Client: What does the starting design look like, and how does it sit? The target is a bacterial dTDP-3-amino-3,6-dideoxy-alpha-D-galactopyranose 3-N-acetyltransferase, or possibly one domain of it.

Target sequence: MKTIHPTSDVQSQNIGDGTVIWQFCVILKNAVIGKNCNINFNVFIENNVNIGNNVTIKPGVQIWDGITIEDNVFIGPNVTFTNDKHPVSQNKNFQLLETIVKSGASIGANSTILPGLIINENAIIGAGSVVTKDVPANENWLGNPARKK

Starting binder sequence: SERLDREEIRQLNERYQDLVARAGDNPEHQALIEQVMEHIWDKGQDMSVDELRKYMLRAFRYVAERIR

Structure prediction before any mutation:
Amino acid sequence: MKTIHPTSDVQSQNIGDGTVIWQFCVILKNAVIGKNCNINFNVFIENNVNIGNNVTIKPGVQIWDGITIEDNVFIGPNVTFTNDKHPVSQNKNFQLLETIVKSGASIGANSTILPGLIINENAIIGAGSVVTKDVPANENWLGNPARKK
Amino acid sequence: SERLDREEIRQLNERYQDLVARAGDNPEHQALIEQVMEHIWDKGQDMSVDELRKYMLRAFRYVAERIR
Repeated sequence: MKTIHPTSDVQSQNIGDGTVIWQFCVILKNAVIGKNCNINFNVFIENNVNIGNNVTIKPGVQIWDGITIEDNVFIGPNVTFTNDKHPVSQNKNFQLLETIVKSGASIGANSTILPGLIINENAIIGAGSVVTKDVPANENWLGNPARKK
Repeated sequence: SERLDREEIRQLNERYQDLVARAGDNPEHQALIEQVMEHIWDKGQDMSVDELRKYMLRAFRYVAERIR
């Protein structure tokens, strides 16, 4: 049984049991969210988004098209996934920049994640970081630009 | 049911993010924020949208006064 705060605009019907969606969230129609997630207040989730099981997303986060969040991930408050949708003015083909946050990773509050990166399994991003490269599994990164601690 | 406008939601988020910043790495302050958020969830289920907004602002002020 999922629980959705009545002030949230949840258009997706593909949300797993045990997931709780807090106040003032917007979740668009095609988003997929697994079981036992905690989607805190003022979170925006777009259409082409896949979120696994046991995910926590703290307040003020926007999850744009092309982002995949795997199981057991923690996204801290006000984390920014940058999504510069500037069309390539001289190239008619849109290139999808996919960001993947892999299982067990943790992203600290107020971090910025540049487009098209992979944050690998159990990686830990310290609060306030700016992540500009893929982060290897089980590593702790911090800073602007973020580097291995 | 009534809705909050974007500016009202932004104000709520601003207050919450200020609390997070004040708490930093202090676990007692982080726990107080979490306790208040749970209380807002429990008490706010039956409130009108405007009552909920006012309640949340009051609750955030309560925390701010205690984790200066």

Consultant: All structures and binding changes here are computational predictions rather than observations. This 68-residue, three-helix minibinder lies against a surface made mostly of loops. Its Leu4, Ile9, Leu12, Leu52 and Met56 gather around target Phe24, while its Tyr16, Met37 and Phe60 meet target Phe41. Binder Trp41 rests near the target's N-terminus, and binder Glu34 pairs with target Lys58. Each mutant is compared with the reference, the best design so far.

Client: Take p.Val49Pro, in helix 3. The binder's valine only grazes target Thr7.

Consultant: That brings a predicted gain and becomes the reference. Proline grazes Thr7 too, while binder Leu52 picks up target Gln23. Proline's rigidity may steady the start of the helix.

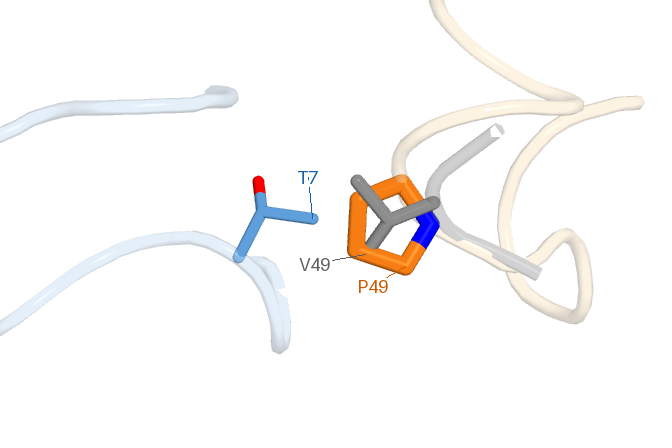
Binder p.Val49Pro beside target Thr7, with the old side chain gray, the new one orange and target residues blue. Only one of the repeated predictions is pictured each time, with dashes for its possible hydrogen bonds; the text counts only contacts that most of the models share.

Client: And p.Trp41Phe? That helix 2 tryptophan lies against target Thr3, His5, Val20 and Trp22.

Consultant: The predicted effect is negative. Phenylalanine reaches the same residues, but its smaller ring probably covers them less fully.

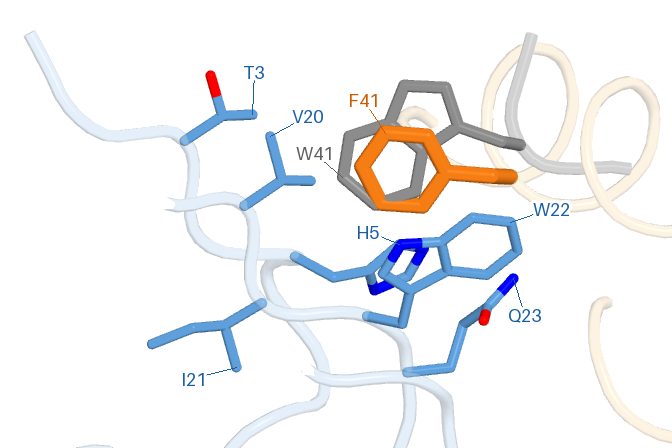
Binder p.Trp41Phe with target Thr3, His5, Val20 and Trp22.

Client: What about p.Trp41Asn, facing that same patch?

Consultant: It is much less likely to bind, by the model, which finds no reliable placement for it. A small polar amide presumably cannot replace a broad ring against valine and tryptophan.

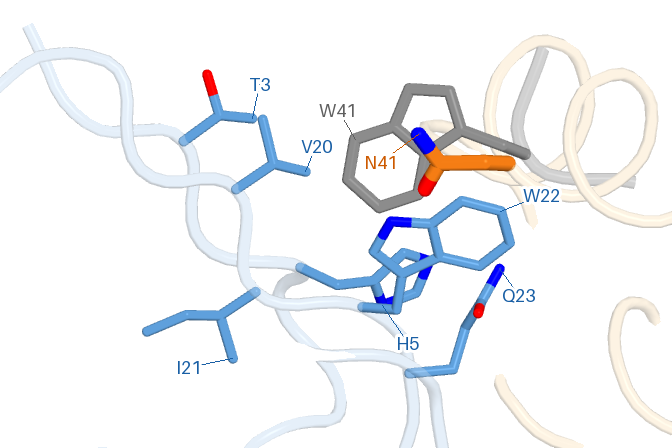
Binder p.Trp41Asn with target Thr3, His5, Val20 and Trp22.

Client: In helix 1, binder Gln17 hydrogen-bonds to the backbone of target Pro59 and touches Pro77 and Asn78. How does p.Gln17Met fare?

Consultant: It is predicted to be advantageous and is carried forward. Methionine gives up the hydrogen bond but stays against Pro77 and Asn78, and binder Asn13 gains hydrogen bonds to target Asn42 and the Gly60 backbone. A nonpolar side chain may suit the proline ring better.

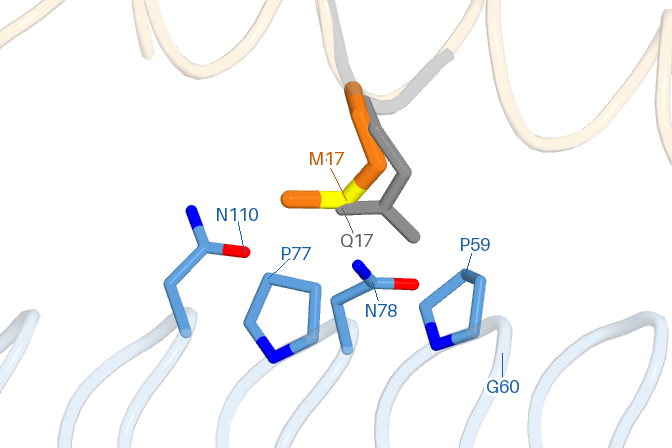
Binder p.Gln17Met with target Pro59, Pro77 and Asn78.

Client: Suppose p.Arg6Ala, p.Ile9Leu, p.Asn13Met and p.Gln45Leu come together. Arg6 has no lasting contact. Ile9 touches target Phe24 and Asn42, Asn13 hydrogen-bonds to Asn42, Asn78 and the Gly60 backbone, and Gln45 brushes His5 and Pro6.

Consultant: The set gives a predicted gain and becomes the reference. Ala6 stays clear, Leu9 keeps isoleucine's partners, Met13 lies across target Phe41, Asn42, Pro59 and Gly60, and Leu45 meets Pro6. Binder Glu38 leaves target Trp22 for a salt bridge with Lys2, while binder Trp41 trades Thr3 for Lys2 and Ile21. Extra nonpolar burial may help, but no single substitution can take the credit.

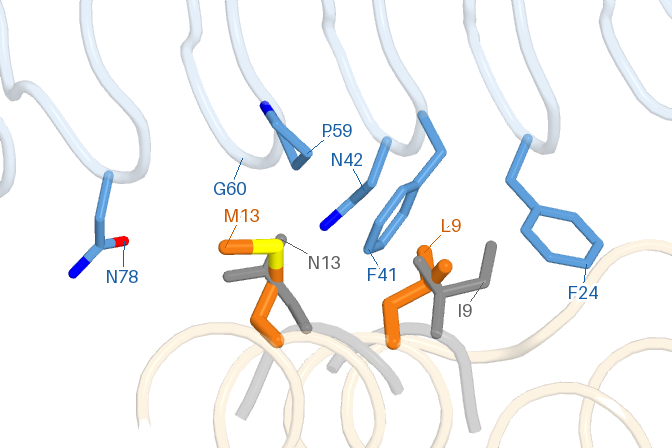
Binder p.Asn13Met and p.Ile9Leu with target Phe24, Phe41, Asn42, Pro59 and Gly60.

Client: In this background, what does p.Met17Gln do? The methionine sits against target Pro77 and Asn78.

Consultant: It gives a predicted loss. Glutamine retains Pro77 and hydrogen-bonds to target Asn110, yet methionine is preferred in both backgrounds. The bond may not repay the cost of taking an amide out of water.

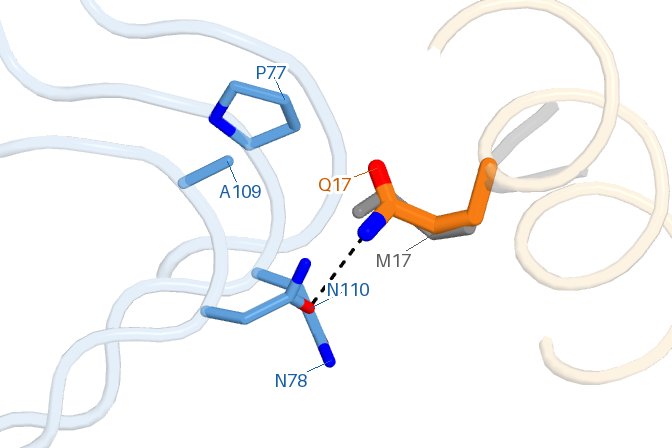
Binder p.Met17Gln with target Pro77, Asn78 and Asn110.

Client: And p.Met13Leu, where methionine spans target Phe41, Asn42, Pro59 and Gly60?

Consultant: That is predicted to be tolerated, with no clear change, so Met13 stays. Leucine keeps only Pro59 and Gly60, and binder Val20 loses target Pro77. Methionine's extra reach seems dispensable.

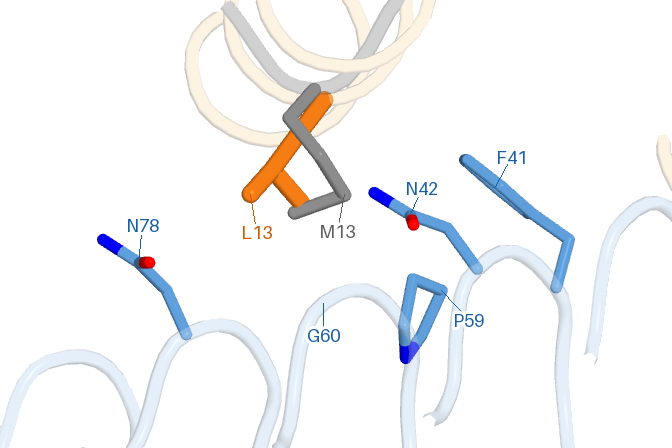
Binder p.Met13Leu with target Phe41, Asn42, Pro59 and Gly60.

Client: Binder Glu34, in helix 2, forms a salt bridge with target Lys58. What follows from p.Glu34Phe?

Consultant: A large predicted loss, with no dependable binding arrangement. The likely cause is removing the lysine's charge partner, though the ring's bulk could also interfere.

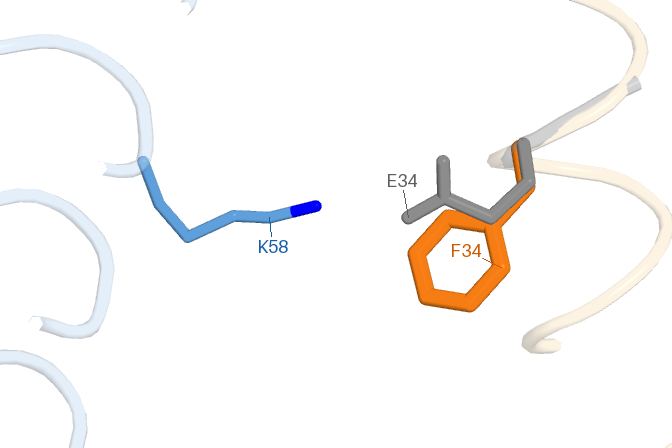
Binder p.Glu34Phe laid onto the reference pose, beside target Lys58.

Client: How about combining p.Leu9Ile, p.Met17Gln, p.Trp41Phe and p.Leu45Gln? Leu9 touches target Phe24 and Asn42; Met17, Pro77 and Asn78; Trp41, Lys2, His5 and Val20 through Trp22; and Leu45, Pro6.

Consultant: The predicted effect is strongly negative. Ile9 keeps the same partners, Gln17 retains only Asn78, and Gln45 just skims His5 and Pro6. The new phenylalanine reaches Thr3 but misses Lys2 and Ile21. Binder Glu38 loses its salt bridge, and binder Met56 moves from target Phe24 to Gln23. The substitutions at 17 and 41 are each unfavorable alone, so their costs plausibly add up.

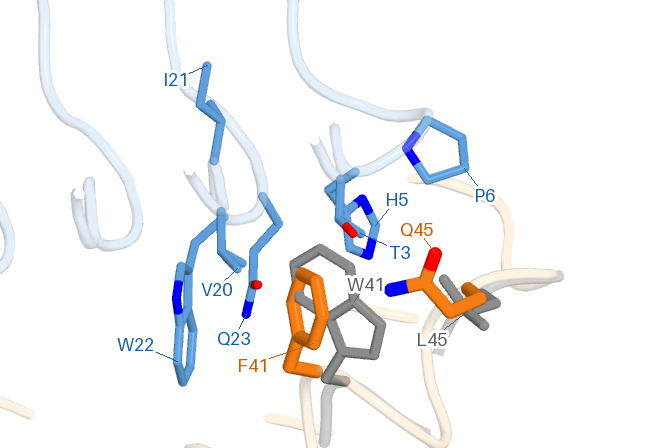
Binder p.Trp41Phe and p.Leu45Gln with target His5, Pro6, Val20 and Trp22.

Client: Binder Tyr16, in helix 1, nestles against target Phe41, Pro59 and Pro77. What happens with p.Tyr16Met?

Consultant: It is predicted to be very damaging. The binder shifts, and methionine meets target Phe24 and Phe41 instead of the prolines. New contacts form, including binder Asp25 with target Ala127, but binder Leu4 leaves Phe24 and binder Arg3 loses its salt bridge to target Asp9. Tyrosine's flat ring probably holds the binder in register.

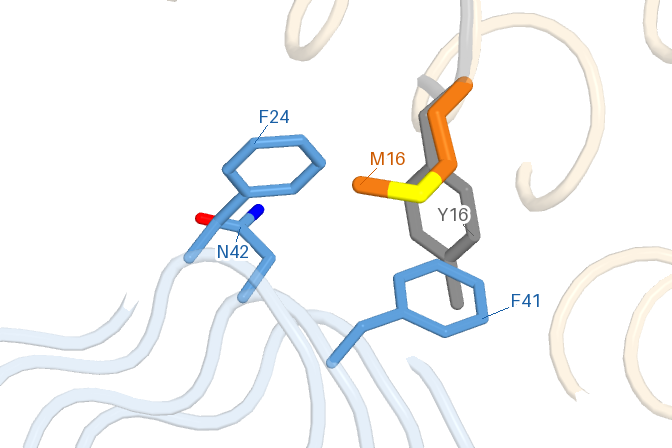
Binder p.Tyr16Met with target Phe24, Phe41 and Asn42, the old binder laid onto the new pose.

Client: What about p.Leu45Gln alone? That helix 2 leucine rests on target Pro6.

Consultant: The predicted effect is neutral, and the reference stands. Glutamine only brushes His5 and Pro6, which suggests that leucine's contact contributes little.

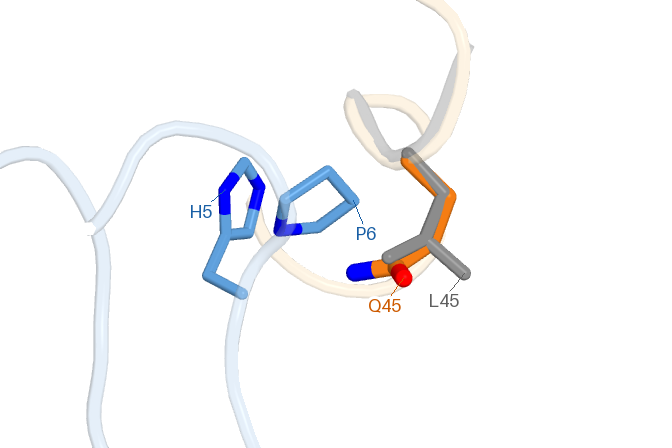
Binder p.Leu45Gln with target His5 and Pro6.

Client: And p.Tyr16Lys, replacing the ring against target Phe41, Pro59 and Pro77?

Consultant: The model makes this mutant far less likely to bind and cannot place it with confidence. Like methionine, lysine lacks a ring, and it would also bring positive charge to a nonpolar patch near target Lys58.

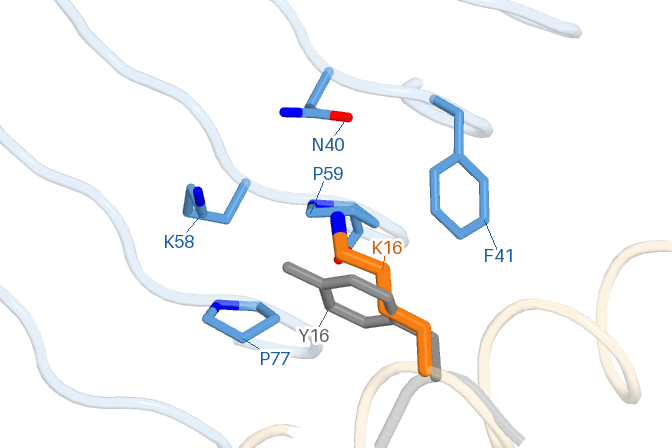
Binder p.Tyr16Lys laid onto the reference pose, with target Phe41, Lys58, Pro59 and Pro77.

Client: Binder Arg3, in the N-terminal loop, makes a salt bridge with target Asp9. How does p.Arg3Asn do?

Consultant: It is predicted to be tolerated, with no advantage, so Arg3 remains. Asparagine loses the bridge and merely grazes target Thr7. A charge pair on a flexible, probably exposed end may be worth little.

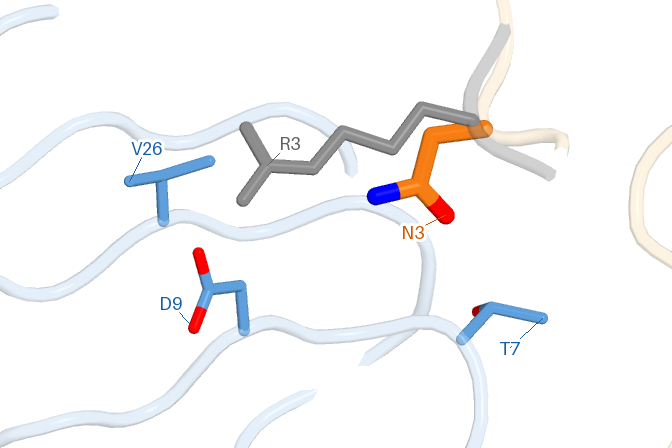
Binder p.Arg3Asn with target Thr7 and Asp9.

Client: What does p.Leu45Val do where leucine meets target Pro6?

Consultant: There is no clear predicted gain or loss, so leucine stays. Valine still reaches Pro6, and binder Glu38 touches target Trp22 again. A shorter side chain apparently serves as well.

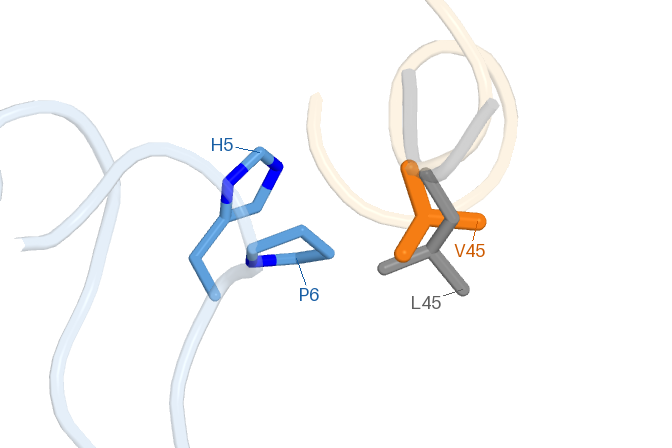
Binder p.Leu45Val with target His5 and Pro6.

Client: Then p.Glu38Asp, shortening the helix 2 residue paired with target Lys2?

Consultant: Predicted binding is about unchanged, and Glu38 is kept. Aspartate preserves the salt bridge, and binder Trp41 regains target Thr3. Lysine's flexibility probably accommodates either length.

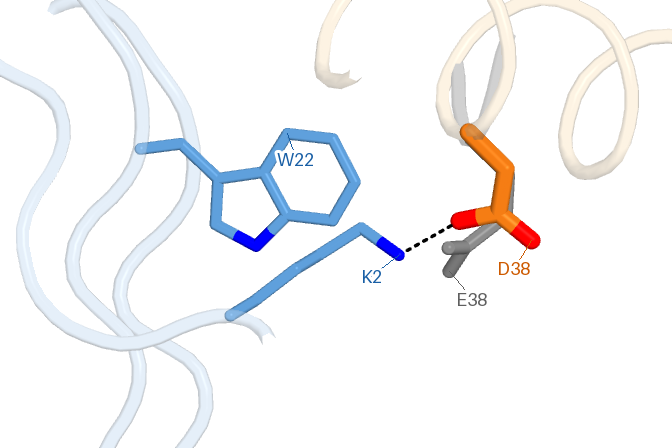
Binder p.Glu38Asp with target Lys2 and Trp22.

Client: And p.Leu45Met, again opposite target Pro6?

Consultant: Its predicted effect is neutral, leaving the reference as it is. Methionine touches Pro6 too. With glutamine, valine and methionine all matching leucine, this looks like a permissive edge position.

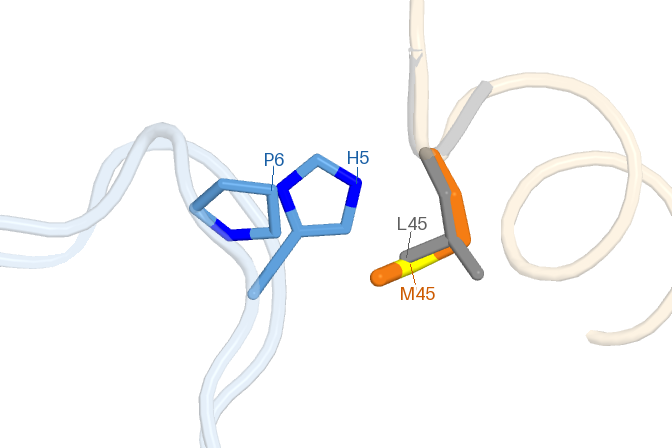
Binder p.Leu45Met with target His5 and Pro6.

Client: Consider p.Leu4Glu, p.Val20Phe, p.Glu34Arg and p.Glu38Gly together. Leu4 touches target Phe24 and Val20 touches Pro77, while Glu34 and Glu38 pair with Lys58 and Lys2.

Consultant: They produce a large predicted loss, and no credible complex emerges. Glutamate puts charge beside an aromatic ring, phenylalanine may crowd Pro77, arginine would repel Lys58, and glycine removes a salt bridge and may loosen the helix. Their shares cannot be separated, though the change at 34 fits the earlier loss there.

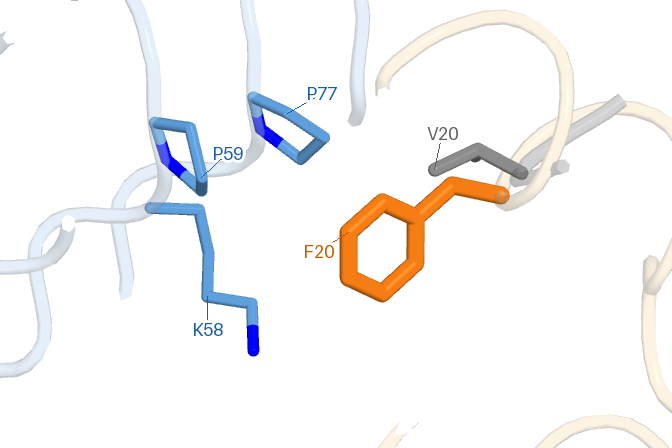
Binder p.Val20Phe laid onto the reference pose, with target Lys58, Pro59 and Pro77.

Client: What of p.Met13Asn, p.Met17Gln, p.Trp41Phe and p.Pro49Val combined? Met13 covers target Phe41, Asn42, Pro59 and Gly60; Met17 meets Pro77 and Asn78; Trp41 spans Lys2, His5 and Val20 through Trp22; and Pro49 skims Thr7 and Phe24.

Consultant: That combination is predicted to be highly damaging. Asn13 makes only glancing contacts, Gln17 swaps Pro77 for a hydrogen bond to the Pro59 backbone, the phenylalanine misses Lys2 and Ile21, and Val49 sits much as proline does. Binder Leu45 slips from target Pro6 to His5, binder Met56 leaves Phe24, and the Lys2 salt bridge disappears. Earlier single mutants favor Met17, Trp41 and Pro49, so several costs probably accumulate.

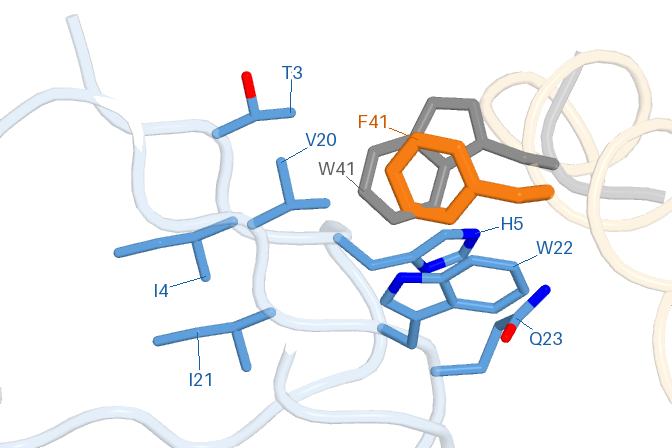
Binder p.Trp41Phe with target His5, Val20, Ile21 and Trp22.

Client: Binder Met37, in helix 2, lies against target Trp22 and Phe41. What comes of p.Met37Trp?

Consultant: The predicted effect is sharply negative. Tryptophan keeps both partners and adds target Asn40, so the contacts alone don't explain it. The rigid ring may be too bulky for a space that flexible methionine fits.

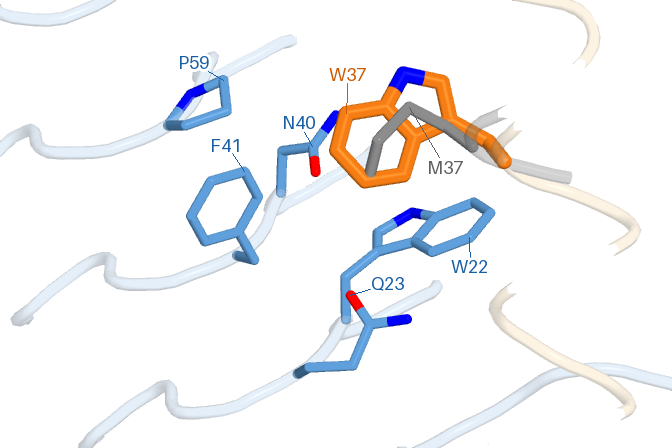
Binder p.Met37Trp with target Trp22, Asn40 and Phe41.

Client: Which design comes out best overall?

Consultant: The one carrying p.Arg6Ala, p.Ile9Leu, p.Asn13Met, p.Gln17Met, p.Gln45Leu and p.Val49Pro. By the model, it is far more likely to bind than the starting design, and its interface is confidently predicted.

Final binder sequence: SERLDAEELRQLMERYMDLVARAGDNPEHQALIEQVMEHIWDKGLDMSPDELRKYMLRAFRYVAERIR

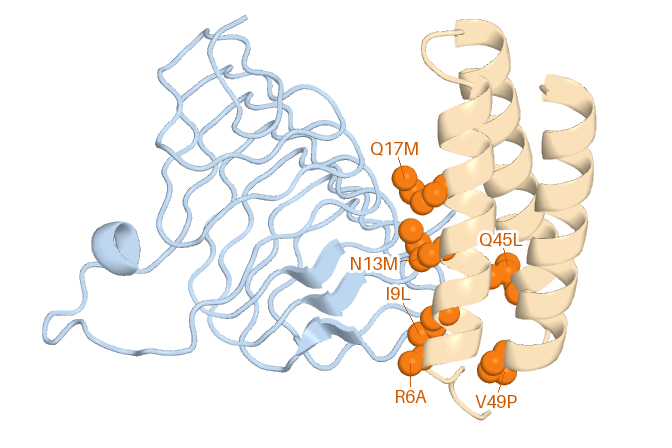
The whole final complex, with the target pale blue, the binder pale orange and side chains that differ from the start as orange spheres.

Client: So what does this target want from a binder?

Consultant: The predictions favor large aromatics at two binder positions: Tyr16 against target Phe41, Pro59 and Pro77, and Trp41 against His5, Val20 and Trp22. They also favor an acidic Glu34 opposite target Lys58, flexible methionines at 17 and 37, and proline at 49. Methionine or leucine serves at 13, and either acid at 38. Nonpolar binder residues surround target Phe24, though their individual worth is unresolved, while positions 3 and 45 appear forgiving.

The changes to avoid are removing the ring at 16, shrinking it at 41, giving up the acid at 34, putting glutamine at 17 and forcing tryptophan into 37. On this surface, well-fitted nonpolar side chains seem to count for more in predicted binding than extra hydrogen bonds or sheer bulk.